# Tuning a minibinder against the toxin CcdB

The target, CcdB from Alphaproteobacteria: MARFDVHRLKGAPDLLVVNVQAEFLDHLGSRVVVPLAPLGSVRQEVFSTLKPEIEVGGEPYILSTPDLGAALLSEFGEYVANVEARYRDDITRALDVLLTGF

The starting 91-residue minibinder: SPISEEALYELGEEKLDQPRPWRMFGIGVASLQLGAVESGELPVSEELRERLRRVHREHVRAVEADDIEAARRAWRELFELRREIRAEAAQ

Here is the predicted structure of the unmutated complex.
């Protein structure tokens, strides 16, 4: 499991989450996650630095940064994609906005 | 622009009323901050690093025990510790 991997969660199979946990914390039994909300289910005003658009598998999603949480390794389901190459900066910036520079 | 300090604090308070994984919001914040401190990106004293580790453990224990008052205290302590860490790292 790598940083910026997109997974489903076993308890919520329709939910996609992005693992945003730094790799040197891989010894922890949990990962920090941020859910992806389908763009088609939200209003046109959702684009922002805090909630950027993330494309996964050709479909648009919104990074729902205020819904940040954590999941145990055992709760992670299907691997879907890694979004680092395209979205690392957008995701990092969203976390900075939420946490005011951290 | 970043969310305000007050909005961040209130968000952490709200998450404590939600089920997993969202109840673990404060644990997620602590983990991200611990990563920044341990990597050397935020150079802070060993005292602050140990306090952050302790508050993180306390927060995890409180959430796992469903002790809402202890979790609320741990979130408050984590939030104040975040301010101290930012101030020291800015020196």
């Amino acid at each position: 499991m790598a940083r910026f991997d997109v997974h489903r969660l076993k308890g919520a199979p329709d939910l996609l989450v992005v693992n945003v946990q730094a790799e040197f914390l891989d010894h922890l039994g949990s990962r920090v996650v941020v859910p992806l909300a389908p763009l088609g289910s939200v209003r046109q005003e959702v684009f922002s630095t805090l909630k950027p658009e993330i494309e996964v598998g050709g479909e648009p999603y919104i990074l729902s940064t205020p819904d940040l949480g954590a999941a145990l390794l055992s709760e992670f389901g299907e691997y879907v994609a890694n979004v680092e190459a395209r979205y690392r900066d957008d995701i990092t910036r969203a976390l900075d906005v939420l946490l005011t520079g951290f | 622009s970043p969310i305000s300090e007050e909005a961040l604090y209130e968000l952490g308070e709200e998450k404590l009323d939600q089920p997993r994984p969202w109840r673990m919001f404060g644990i997620g914040v602590a983990s991200l901050q611990l990563g920044a401190v341990e990597s050397g990106e935020l150079p802070v004293s060993e005292e602050l690093r140990e306090r952050l580790r302790r508050v993180h453990r306390e927060h995890v224990r409180a959430v796992e025990a469903d002790d809402i008052e202890a979790a609320r205290r741990a979130w408050r302590e984590l939030f104040e510790l975040r301010r101290e860490i930012r101030a020291e790292a800015a020196q």

The site on CcdB includes a largely hydrophobic helix end around Leu98 and Leu99, a stretch from Pro66 to Leu72, and a patch mixing polar Gln21 and Ser30 with nonpolar Leu25, Leu28 and Val32.

Structures and outcomes alike are computed rather than measured, with each effect judged by comparing predicted interfaces. Every variant is built on and compared with the parent sequence, the best design so far. Mutations are always in the binder.

## Arginine 86 to leucine

Problem: Does arginine 86 to leucine gain or lose affinity?

Solution: Neither; predicted affinity is about the same, and the parent stays. In helix 4, Arg86 packs against target Thr100 and hydrogen-bonds to its backbone. Leucine only grazes that residue, suggesting the bond is dispensable.

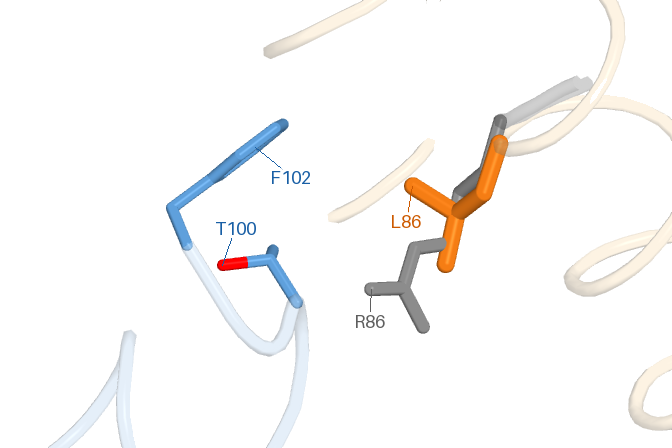
Arginine 86 to leucine, with the old side chain gray, the new one orange, and target Thr100 and Phe102 blue. The close-ups each come from a single predicted structure, whose polar contacts are dashed; the description keeps to bonds found in a majority of the models.

## Isoleucine 3 to valine

Problem: Could isoleucine 3 to valine weaken the interaction?

Solution: Unlikely; binding is predicted to stay similar. This loop residue still contacts target Leu98 and adds packing and a backbone hydrogen bond with Val97, to no evident benefit. The parent keeps isoleucine.

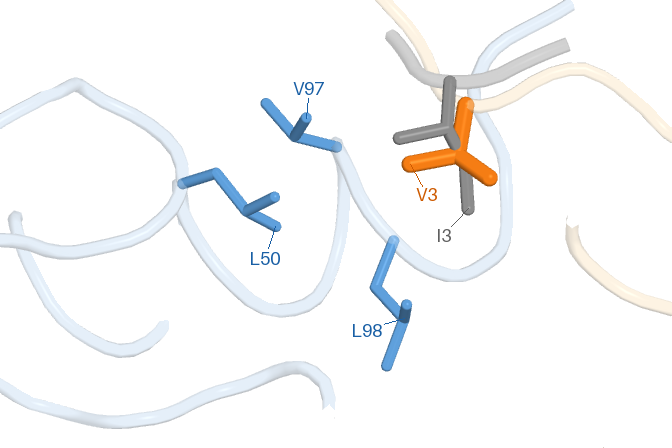
Isoleucine 3 to valine, near target Val97 and Leu98.

## Methionine 24 to isoleucine, phenylalanine 25 to leucine

Problem: Do methionine 24 to isoleucine and phenylalanine 25 to leucine make a poorer binder?

Solution: Yes, a poorer predicted binder, so both are dropped. The original helix 2 residues rest on target Ala70 and Leu68, respectively. The variant cannot be placed reliably, leaving the cause unclear.

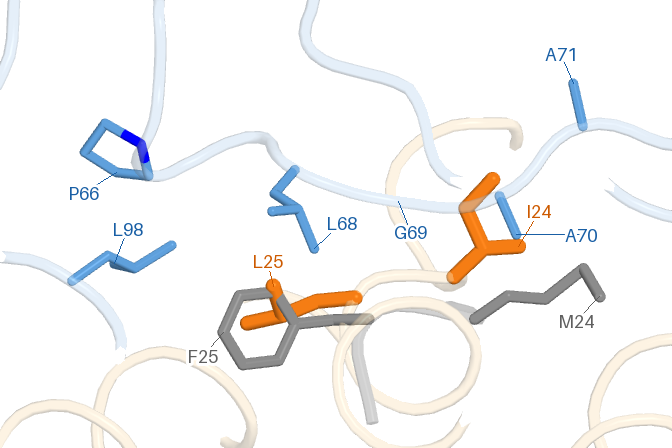
Methionine 24 to isoleucine and phenylalanine 25 to leucine, near target Leu68 and Ala70.

## Leucine 8 to tryptophan, arginine 20 to valine

Problem: Are leucine 8 to tryptophan and arginine 20 to valine tolerated?

Solution: No, predicted affinity falls, and the parent stands. Leu8 in helix 1 brushes target Leu98 and Leu99, while loop residue Arg20 skims target Leu72. The variant's binding position is too uncertain to blame either mutation.

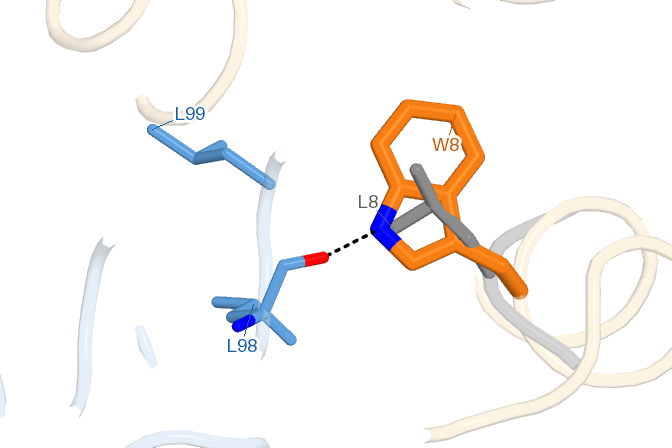
Leucine 8 to tryptophan, near target Leu98 and Leu99.

## Proline 21 and leucine 42 to glutamate

Problem: Is changing proline 21 and leucine 42 to glutamate an upgrade?

Solution: No, a predicted downgrade, and it is discarded. Pro21 in helix 2 meets target Leu9 and shares a backbone hydrogen bond with Ala70, whereas binder loop residue Leu42 has no consistent contact. That casts suspicion on losing proline, though no dependable structure confirms it.

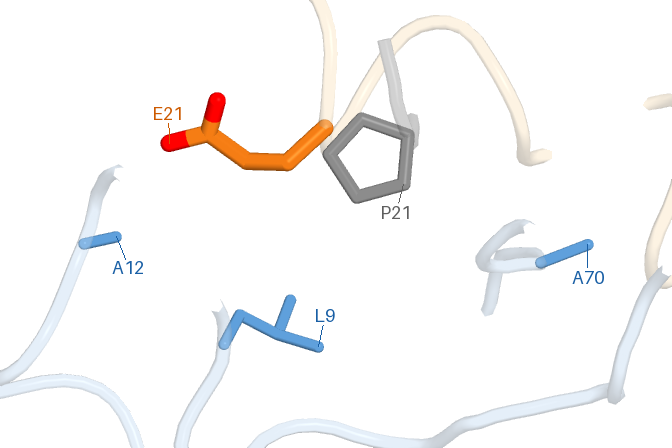
Proline 21 to glutamate, near target Leu9 and Ala70.

## Glutamate 38 to phenylalanine, arginine 86 to aspartate

Problem: Do glutamate 38 to phenylalanine and arginine 86 to aspartate undermine the parent sequence?

Solution: Yes, they undermine predicted binding, and neither is kept. Glu38 in helix 2 lies against target Phe24, and Arg86 against target Thr100. Their replacements' contacts are too uncertain to explain the loss.

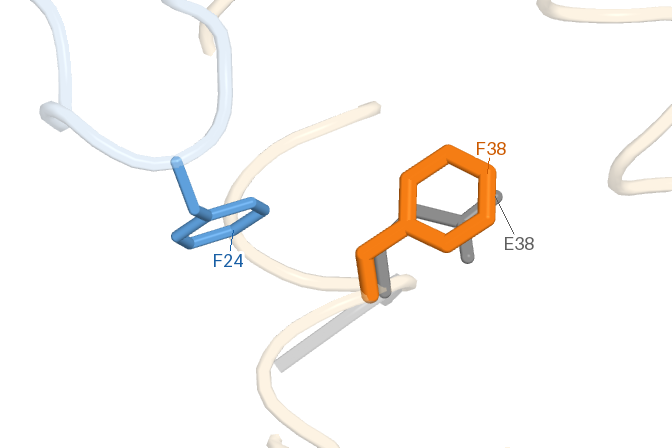
Glutamate 38 to phenylalanine, beside target Phe24.

## Serine 31 to glutamine, arginine 86 to tryptophan

Problem: Does combining serine 31 to glutamine with arginine 86 to tryptophan gain or lose affinity?

Solution: It gains a great deal of predicted affinity and becomes the parent sequence. Ser31 in helix 2 hardly reaches the target. The longer glutamine hydrogen-bonds to target Gln21 and Ser30 and packs against Leu28 and Val32, suiting this mixed patch. Trp86 stays against target Thr100 without arginine's hydrogen bond. The contacts suggest a role for glutamine, but this variant cannot separate the two mutations.

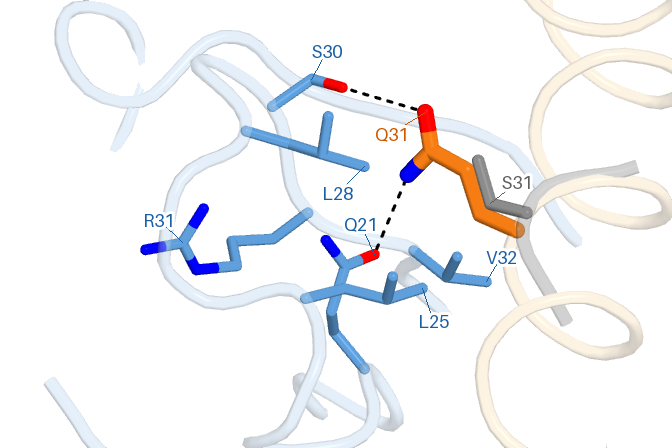
Serine 31 to glutamine, among target Gln21, Leu28, Ser30 and Val32.

## Glutamine 33 to leucine

Problem: Could glutamine 33 to leucine weaken the interaction?

Solution: Unlikely; it is predicted to strengthen it, and joins the parent sequence. Gln33 in helix 2 has no lasting target contact, while leucine lightly touches target Leu99, plausibly a better hydrophobic match. Binder Trp22 also gains contact with target Leu68.

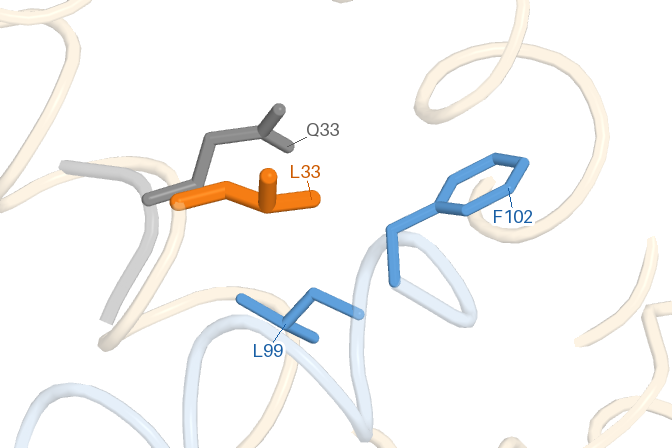
Glutamine 33 to leucine, near target Leu99 and Phe102.

## Proline 2 to leucine, valine 29 to alanine

Problem: Do proline 2 to leucine and valine 29 to alanine make a poorer binder?

Solution: Yes, a far poorer one by prediction, so the parent stays. Loop position 2 shifts from target Gly101 to Val97. In helix 2, alanine gives up most of valine's contact with target Leu99, and Leu34 loses target Leu25. Thinner hydrophobic packing may be responsible, though either mutation could contribute.

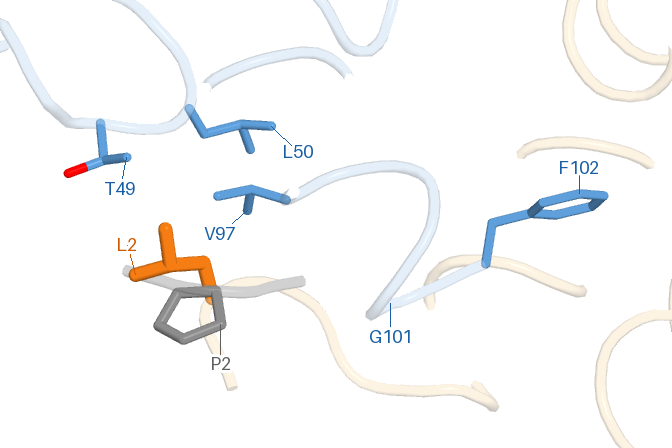
Proline 2 to leucine, near target Val97 and Gly101.

## Glutamine 31 to methionine

Problem: Is glutamine 31 to methionine tolerated without loss of affinity?

Solution: No, predicted affinity drops sharply, so glutamine stays. Methionine retains target Val32 but loses Leu28 and the hydrogen bonds to Gln21 and Ser30. Binder Pro21 and Trp22 also lose some packing. Length without polar groups appears insufficient here.

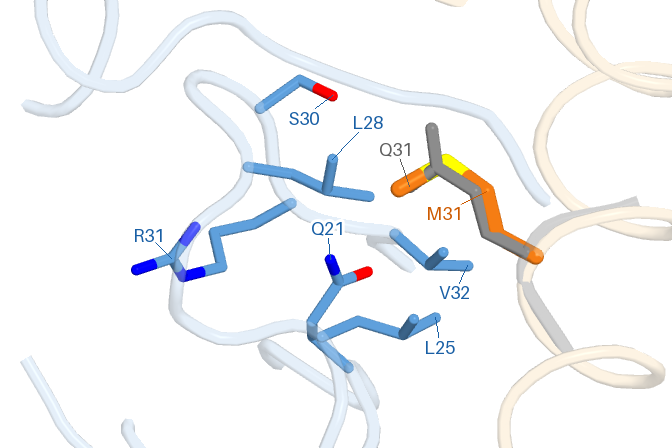
Glutamine 31 to methionine, among target Gln21, Ser30 and Val32.

## Leucine 8 to histidine, leucine 33 to lysine

Problem: Is leucine 8 to histidine with leucine 33 to lysine an upgrade?

Solution: No, a large predicted downgrade, and both leucines remain. Each lightly touches target Leu99, so polar replacements may suit that greasy surface poorly. There is no trustworthy model of the complex to check this against.

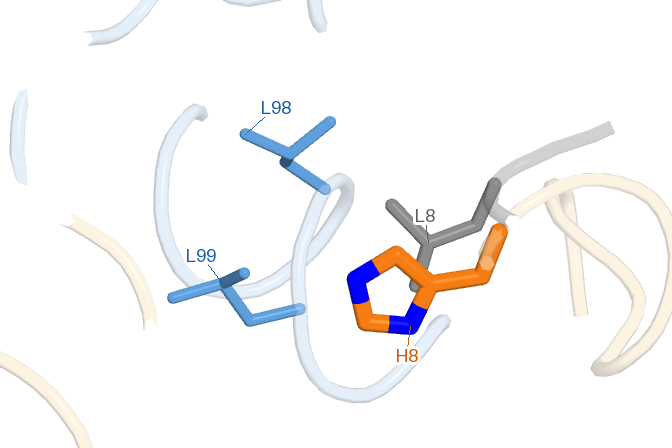
Leucine 8 to histidine, near target Leu98 and Leu99.

## Leucine 8 and valine 29 to tryptophan

Problem: Does changing leucine 8 and valine 29 to tryptophan undermine the parent sequence?

Solution: Yes, predicted binding suffers badly, and the pair is dropped. Both rings reach target Phe102, and Trp29 also covers target Leu98 and Leu99. However, binder Arg20 loses target Leu72, Pro21 loses its hold on target Ala70 and Ala71, and binder Glu41 nears the like-charged target Asp96. Bulk on one side may pry the other loose.

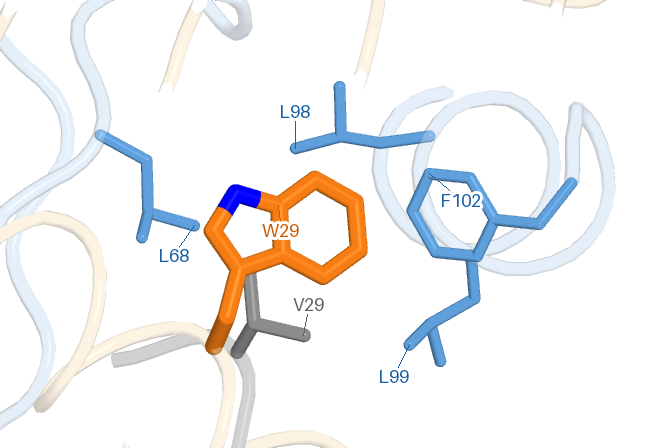
Valine 29 to tryptophan, near target Leu98, Leu99 and Phe102.

## Tryptophan 86 to leucine

Problem: Does tryptophan 86 to leucine gain or lose affinity?

Solution: It gains predicted affinity and is carried forward. Both side chains sit against target Thr100, and binder Glu41 now approaches target Asp96, normally an unfavorable pairing. The contacts do not explain this gain.

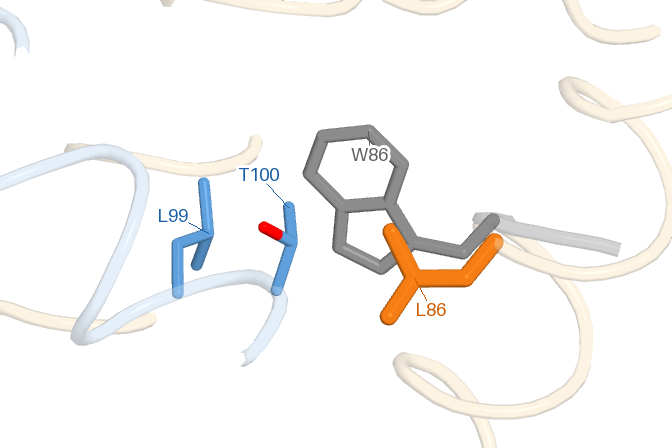
Tryptophan 86 to leucine, beside target Leu99 and Thr100.

## Leucine 11 to valine

Problem: Could leucine 11 to valine weaken the interaction?

Solution: Yes, it is expected to weaken it greatly, so leucine stays. From helix 1, Leu11 presses against target Pro66, which the shorter valine scarcely reaches. Side-chain length seems to matter here.

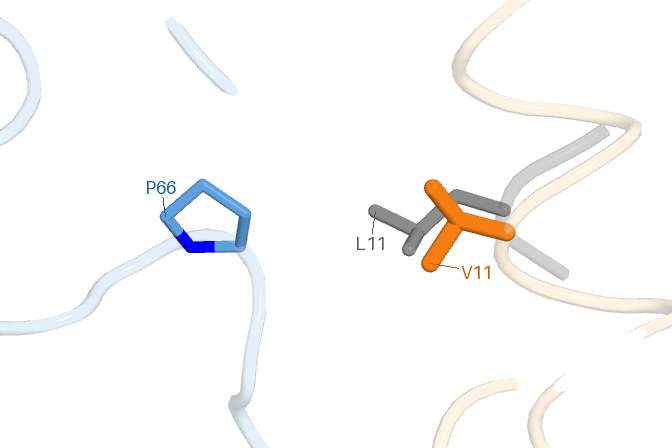
Leucine 11 to valine, beside target Pro66.

## Proline 21 to histidine

Problem: Does proline 21 to histidine make a poorer binder?

Solution: Yes, a much poorer predicted binder, and proline is retained. Histidine loses the packing with target Leu9 and Ala71 and the backbone hydrogen bond to Ala70. Binder Arg20 also loses its salt bridge to target Glu75, and Trp22 leaves target Leu15 and Pro35. Rigid proline may hold this whole segment in position.

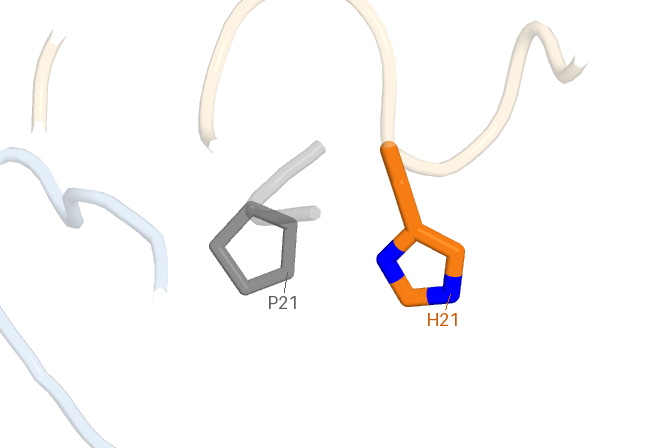
Proline 21 to histidine, with the old binder overlaid on the new pose.

## Methionine 24 to aspartate, glutamine 31 to arginine

Problem: Are methionine 24 to aspartate and glutamine 31 to arginine tolerated?

Solution: Yes, and predicted affinity even improves, so both are kept. Asp24 still rests on target Ala70. Arg31, long and rich in hydrogen-bond donors, preserves glutamine's contacts and adds a bond to the backbone of target Ser30. Binder Trp22 gains target Leu9 and Val33, while binder Leu32 and Leu34 shed some packing. Neither mutation can be credited alone.

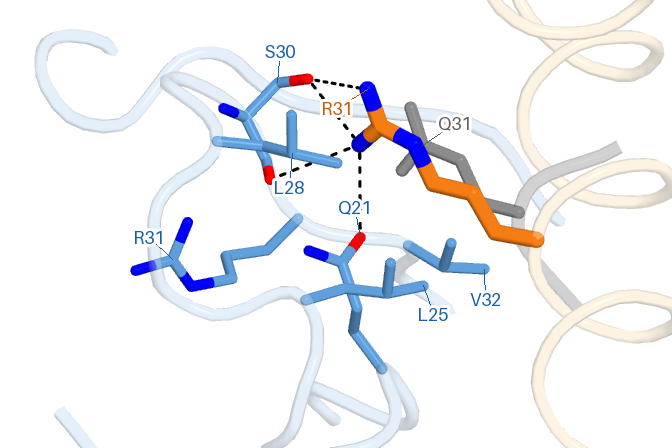
Glutamine 31 to arginine, among target Gln21, Leu25, Leu28, Ser30 and Val32.

## What CcdB wants from a binder

The best design overall: SPISEEALYELGEEKLDQPRPWRDFGIGVARLLLGAVESGELPVSEELRERLRRVHREHVRAVEADDIEAARRAWRELFELRREILAEAAQ

It is predicted to bind far better than the start, and carries methionine 24 to aspartate, serine 31 to arginine, glutamine 33 to leucine and arginine 86 to leucine.

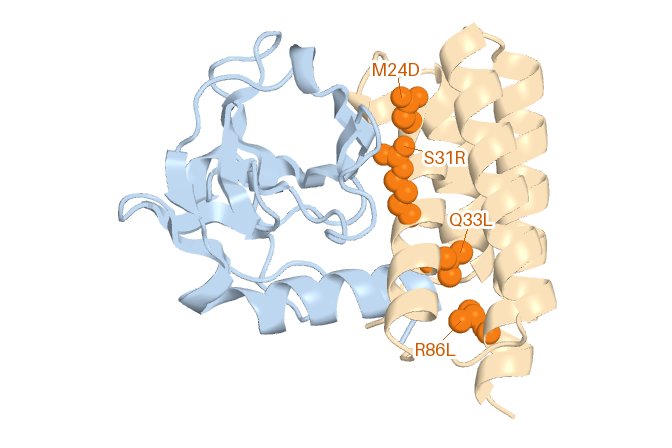
The final complex, with the target pale blue, the binder pale orange and side chains that differ from the start as orange spheres.

The predictions favor an interface built mainly on helix 2. Position 31 suits a long, hydrogen-bonding side chain, glutamine or arginine, that reaches target Gln21 and Ser30. Proline at 21 appears to anchor the backbone against target Ala70, with the binder's Trp22 packing broadly alongside. Leucine is favored at 11, 33 and 86, facing target Pro66, Leu99 and Thr100, although arginine does about as well at 86 in the starting design.

They disfavor shortening Leu11, replacing Pro21 or removing the polar tip at 31. On the less certain evidence of paired mutations, they also favor medium-sized hydrophobic residues at 8, 29 and 33, near target Leu99, over polar, tiny or very bulky ones.